Interviewer: Which residue stands out at this site?

Designer: A helical methionine, flanked by arginines, against which several light-chain side chains pack. The target is a helix-turn-helix type 11 domain-containing protein from Bacteroidaceae. Every structure and outcome here is computed, not measured.

Interviewer: The target sequence is MTSLSAINYIERINRMYRLIRMENTGSLNELAARLRVSERTVSNYLEELRLMGAEISFSRTRNTYFFGNRFVLYATFEARIDADVLDDSTGHDVCNYNKSLKNI

The starting antibody Fv is VH: EVQLVESGGGLVQPGGSLRLSCAASGFTFSNSKMHWVRQAPGKGLEWVAGIYVGTGYTYYADSVKGRFTISADTSKNTAYLQMNSLRAEDTAVYYCARLNLEGSLLIDYWGQGTLVTVSS VL: DIQMTQSPSSLSASVGDRVTITCRASQDIGNFLAWYQQKPGKAPKLLISWASSLQSGVPSRFSGSGSGTDFTLTISSLQPEDFATYYCQQLFSKPWTFGQGTKVEIK

Structure prediction before any mutation:
């Protein structure tokens, strides 16, 4: 039912983090429109980043949120598959598969 | 489909002025940042200036602050670089580039470039 | 400003060789790194975004890795059309700086 909701949250937080780091957010309402969420949701996301240690301010002159500290976010989703596939007729090999979330 | 076409390059004397144009098509111009990146002959890439088209906010490399002005005209889908007080070290191919705020958040498209030569 | 240092400045390799280019940032930039290819007389072309994500239409022989300060572009089997200069760029903090470039020449 909510199997993708955590992935969607991580993608949105990463996208917002990148927008703030690159100083590309606009105002609160513009950032909300860019993320396709409510202004309240953006405010919640900002507070969550602050709880992780980010110092976030808004510049009226530059019309953007920005970081006041060297905040670096490593928010990834990594899945690994360790499957033994033994099949004499098809020649399949044992493989390790790593997948990480790259989308914003 | 996305096109960026630079124009306005040429030969100019030191201390002179030149205005570059970058005509854009194939995307929503107001939802992008436009950038100028230059490359001196035989040298690497140097970011020069950027504009957030939607807000008009501009930013510049220290090497060009006070001399260059980036602007955009949404009615013409065109970004401009006004270059004043030109110096020999400003000699370069000037590329217009797009940062797509709805997509990758990176510079994902470059124009063909226009050559500016400042002869001393 | 964040300085980006590429190594080597140039290299010569044969078709089929594995080529590795490195890029080092003067401070932690997370994964805010792009790789570009530039052929003579042409504009740069984005190859890899966010340190490791291949752009659409880029051959799978290209790969990127790294985070923080140390990044690598790898061409697993060099082809004649890969003769070009390669640039890294950081987008963590303005001004957005490029590495000095790595010229790849085919023997």

Numbering runs sequentially along each chain. H: and L: mark the heavy and light chains, and unprefixed residues are the target's. Does L:Asn31→Asp improve, impair or maintain binding?

Designer: It is predicted to improve it. This CDR-L1 asparagine only grazes Arg18, whereas aspartate forms a salt bridge, the likely source of the gain. The variant becomes the parent sequence, the baseline for the next round.

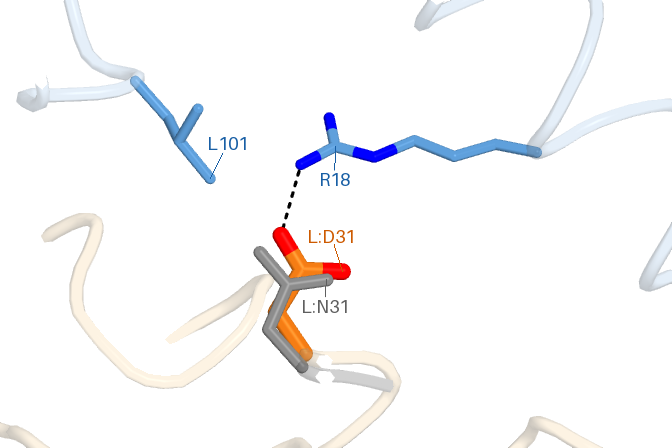
L:Asn31→Asp beside Arg18, with the old side chain gray, the new one orange and target residues blue. Dashes in these pictures mark polar contacts in a single prediction; some don't hold up in repeat predictions, and the text doesn't count them.

Interviewer: Does L:Phe32→Tyr bind more tightly than the parent sequence?

Designer: No, predicted binding is far weaker. The CDR-L1 phenylalanine rests against Tyr17, Arg18, Arg21 and Met22. Tyrosine yields no reliable pose, so I can only guess that its hydroxyl fits poorly there. Phenylalanine stays.

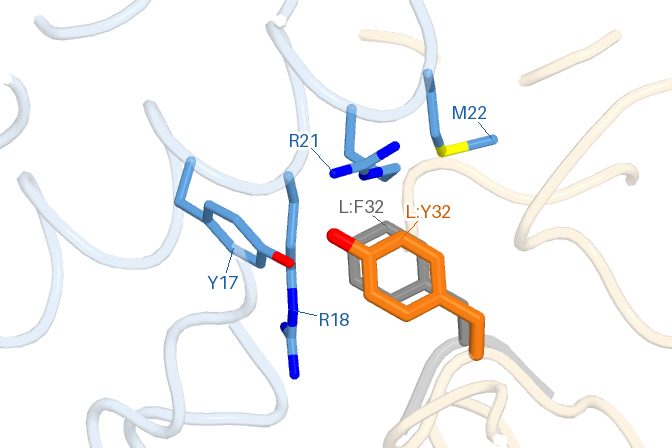
L:Phe32→Tyr with Tyr17, Arg18, Arg21 and Met22.

Interviewer: Your verdict on L:Gln27→Asn?

Designer: Neutral in the predictions, so it isn't kept. The shorter CDR-L1 amide gives up a hydrogen bond to Arg70 but lies against that residue, which apparently suffices.

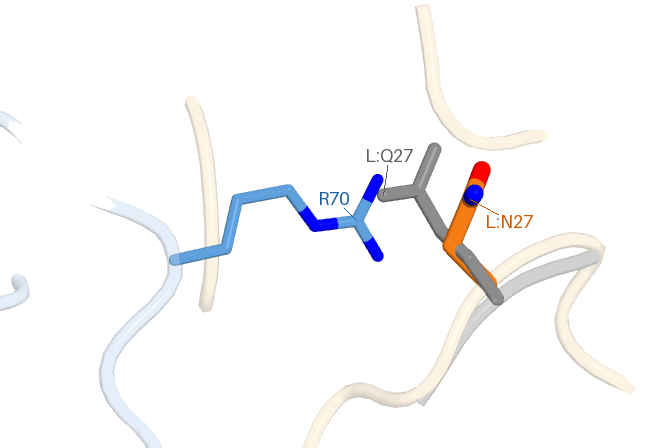
L:Gln27→Asn beside Arg70.

Interviewer: Is H:Tyr52→Phe likely to strengthen binding?

Designer: No, it is computed to be about neutral. Without its hydroxyl, this CDR-H2 ring loses the hydrogen bond to Arg34 and only brushes Asn24 and Arg34. That bond seems dispensable, though the parent sequence keeps tyrosine.

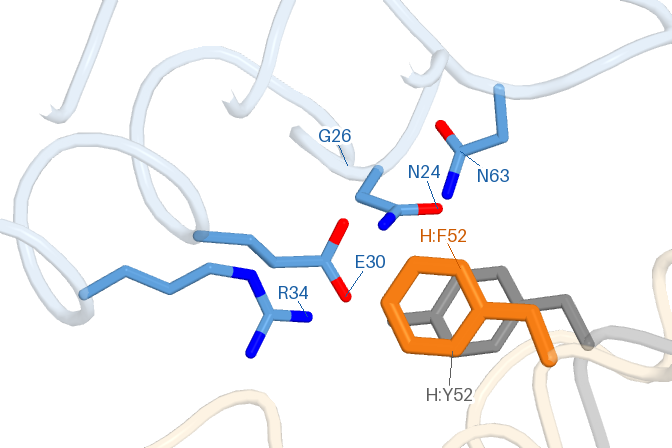
H:Tyr52→Phe near Asn24, Arg34 and Asn63.

Interviewer: What does L:Gly30→Leu do to affinity?

Designer: It reduces predicted affinity and is dropped. Glycine in CDR-L1 scarcely reaches Val72 and Tyr74. Leucine packs against Tyr17 and Val72, but L:Asp28 loses its backbone hydrogen bond to Arg70 and L:Phe92 leaves Val72. The bulk may displace its neighbors.

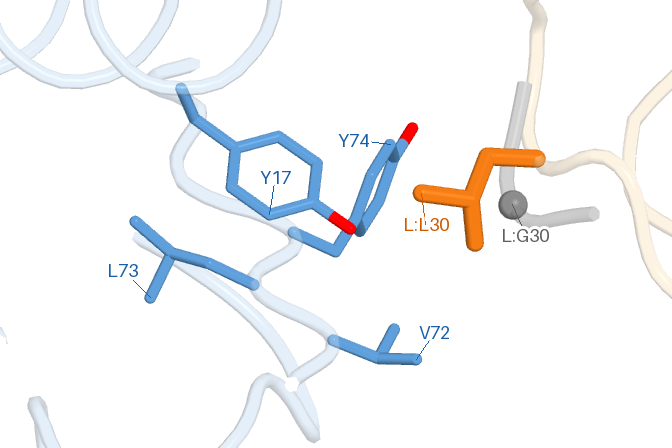
L:Gly30→Leu among Tyr17, Val72, Leu73 and Tyr74.

Interviewer: How do you expect L:Phe32→Leu to affect binding?

Designer: It likely maintains it. Leucine holds Tyr17 and Arg21 but releases Arg18 and Met22. Meanwhile L:Asp28 meets Val72 and L:Lys94 forms a salt bridge with Glu23, perhaps compensating. The parent sequence stands.

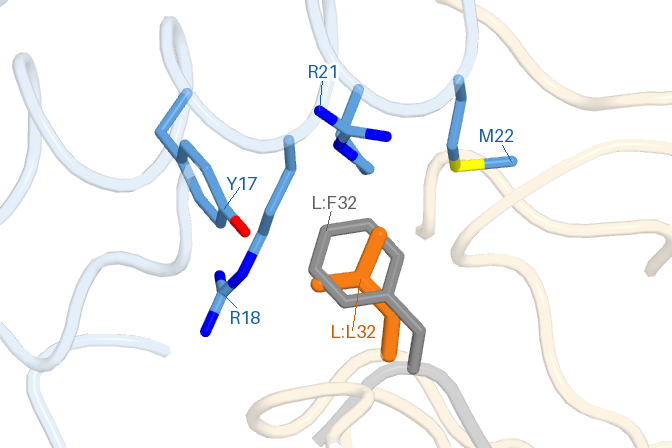
L:Phe32→Leu with Tyr17, Arg18, Arg21 and Met22.

Interviewer: Is binding tighter with H:Gly103→Gln?

Designer: No, modelled binding is essentially unchanged, and glycine stays. Its CDR-H3 backbone hydrogen bond to Arg15 gives way to a glancing contact, and H:Leu105 comes off Arg15 too. The contacts don't explain why this costs so little.

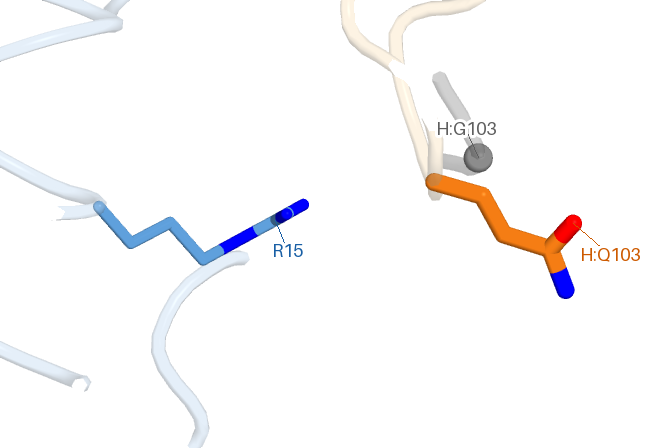
H:Gly103→Gln beside Arg15.

Interviewer: And the verdict on H:Tyr57→Arg?

Designer: Detrimental, by prediction, so it is discarded. The CDR-H2 tyrosine lies against Thr61 and Arg62. Arginine retains only Arg62 and brings positive charge close to it, which probably causes repulsion.

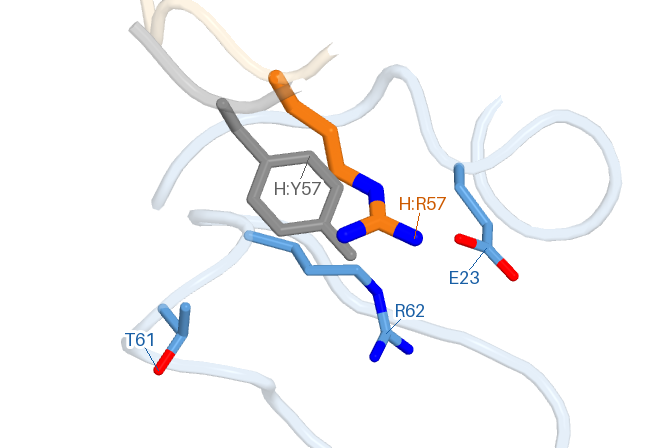
H:Tyr57→Arg near Glu23, Thr61 and Arg62.

Interviewer: Should L:Asp28→Ile strengthen binding?

Designer: No, it is predicted to be neutral, and aspartate remains. In CDR-L1, isoleucine preserves the backbone hydrogen bond to Arg70 and trades a hydrogen bond to Tyr74 for packing on Val72. L:Lys94 also pairs with Glu23. The exchange looks roughly even.

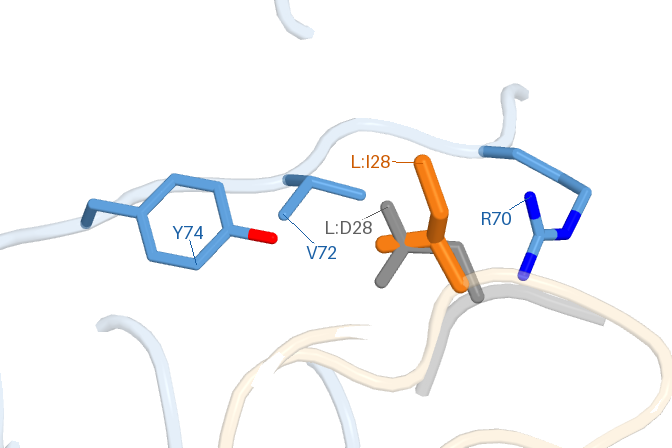
L:Asp28→Ile with Arg70, Val72 and Tyr74.

Interviewer: What happens to affinity with H:Ile107→Phe?

Designer: Computed affinity rises, and the mutation joins the parent sequence. Neither side chain at this CDR-H3 position steadily touches the target, so the effect is presumably indirect. H:Leu99 now packs against Met22, H:Tyr52 hydrogen-bonds to that residue's backbone, and the L:Gly68 backbone bonds to Tyr74. Contacts to Arg15, Asn24 and Asn63 are lost in exchange.

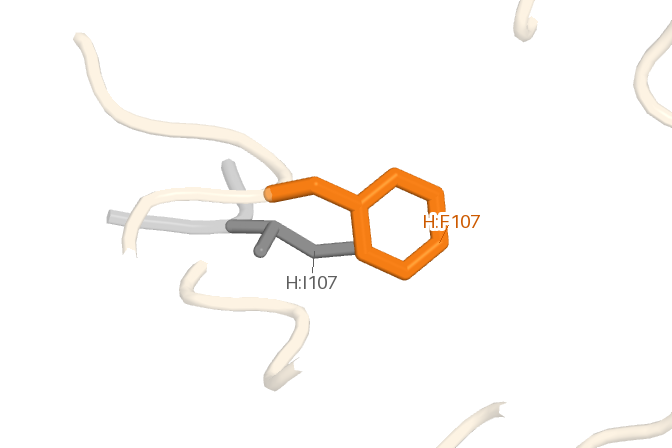
H:Ile107→Phe, with no target residue close enough to draw.

Interviewer: Does L:Gly30→Ala improve, impair or maintain binding?

Designer: It likely improves it, and it is carried forward. The methyl group adds light contact with Tyr17 and Leu73 to that with Val72 and Tyr74. H:Tyr59 gains a hydrogen bond to Glu23, while L:Gly68 loses its bond to Tyr74. I infer room for a methyl group, but not for leucine.

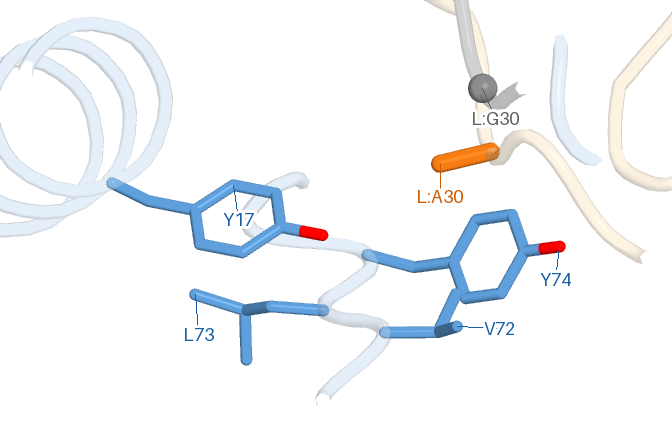
L:Gly30→Ala among Tyr17, Val72, Leu73 and Tyr74.

Interviewer: Does the L:Phe32→Thr variant bind more tightly?

Designer: No, it is predicted to bind far more weakly and is set aside. Threonine keeps none of the ring's contacts, and L:Phe92 loses a backbone hydrogen bond to Arg21. Alongside leucine and tyrosine, this suggests the position needs a sizable, fully nonpolar side chain.

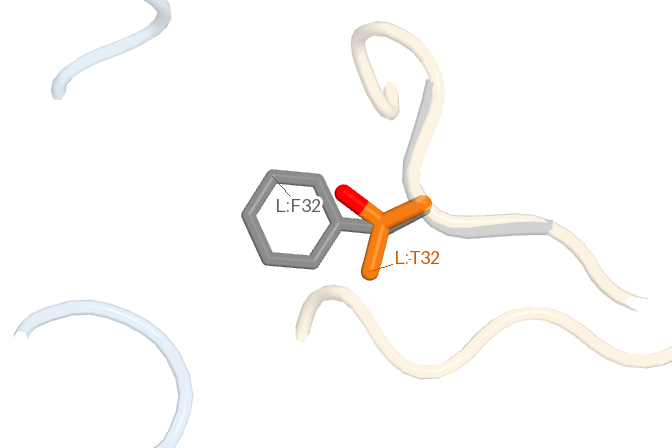
L:Phe32→Thr, with the old binder laid onto the new pose and no target residue close enough to draw.

Interviewer: Your verdict on L:Asp28→Tyr?

Designer: Strongly detrimental in the model, so aspartate stays. Tyrosine still touches Val72, but the hydrogen bonds to Arg70 and Tyr74 vanish and the pose shifts. L:Gln27 and L:Phe92 also stop packing against Arg70. Since isoleucine is tolerated, the ring's bulk is a likelier cause than the lost charge.

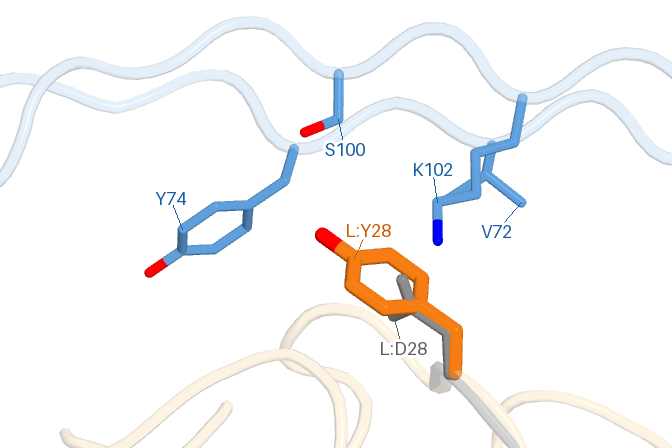
L:Asp28→Tyr near Val72 and Tyr74, with the old binder laid onto the new pose.

Interviewer: Is L:Leu54→Ile likely to strengthen binding?

Designer: No, the prediction is neutral, and it isn't adopted. Neither side chain at this CDR-L2 position has lasting target contact. Elsewhere, L:Gly68 regains Tyr74 while L:Gln27 stops packing against Arg70.

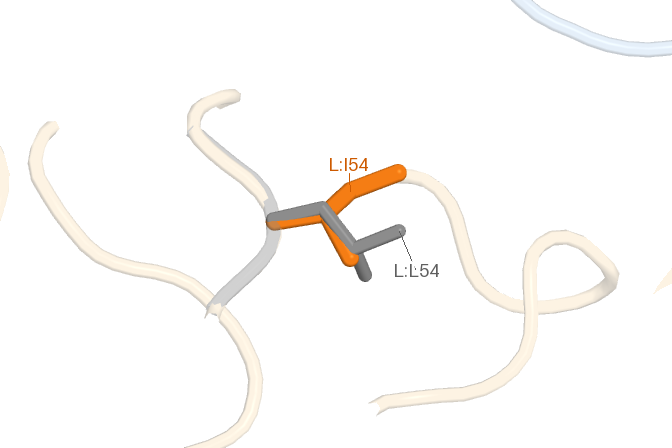
L:Leu54→Ile, with the old binder laid onto the new pose and no target residue close enough to draw.

Interviewer: What does H:Ser104→Asp + L:Asp28→Glu do to affinity?

Designer: The pair raises predicted affinity, and both are kept. The CDR-H3 serine has no steady contact, whereas aspartate forms salt bridges with Arg15 and Arg18. H:Glu102 gives up its own bridge to Arg15, and the H:Leu101 backbone bonds to that arginine. Glutamate in CDR-L1 preserves the contacts with Arg70, Val72 and Tyr74. The new bridges are a plausible explanation, but neither mutation appears alone, so the credit can't be divided.

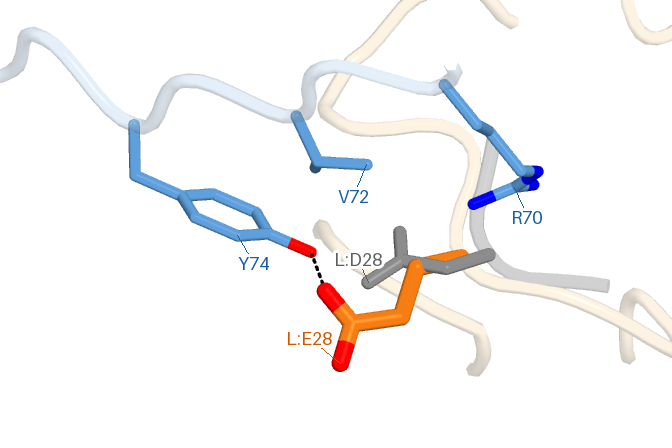
L:Asp28→Glu with Arg70, Val72 and Tyr74.

Interviewer: Which design is best overall?

Designer: The one combining L:Asp28→Glu + L:Gly30→Ala + L:Asn31→Asp + H:Ser104→Asp + H:Ile107→Phe. It is predicted to bind far better than the start, with a confidently modelled interface.

Its sequence is VH: EVQLVESGGGLVQPGGSLRLSCAASGFTFSNSKMHWVRQAPGKGLEWVAGIYVGTGYTYYADSVKGRFTISADTSKNTAYLQMNSLRAEDTAVYYCARLNLEGDLLFDYWGQGTLVTVSS VL: DIQMTQSPSSLSASVGDRVTITCRASQEIADFLAWYQQKPGKAPKLLISWASSLQSGVPSRFSGSGSGTDFTLTISSLQPEDFATYYCQQLFSKPWTFGQGTKVEIK

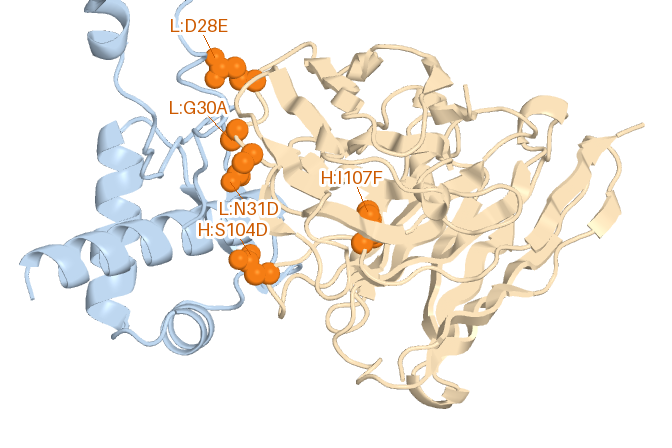
The final complex, target pale blue and binder pale orange, with side chains that differ from the start as orange spheres.

Interviewer: So what does this target want from a binder?

Designer: The predictions favor nonpolar packing around Met22, supplied by L:Phe32, L:Leu91, L:Trp96, H:Leu99 and H:Leu101, with H:Phe107 apparently helping indirectly. They also favor carboxylates facing Arg15 and Arg18, as at L:Asp31 and, within the paired change, H:Asp104.

Along the loop from Arg70 to Tyr74, they favor a close fit, with little L:Ala30, packing from L:Phe92, and the L:Glu28 backbone bonded to Arg70. They argue against leucine in place of that alanine, tyrosine in place of that glutamate, tyrosine or threonine replacing L:Phe32, and positive charge where H:Tyr57 meets Arg62.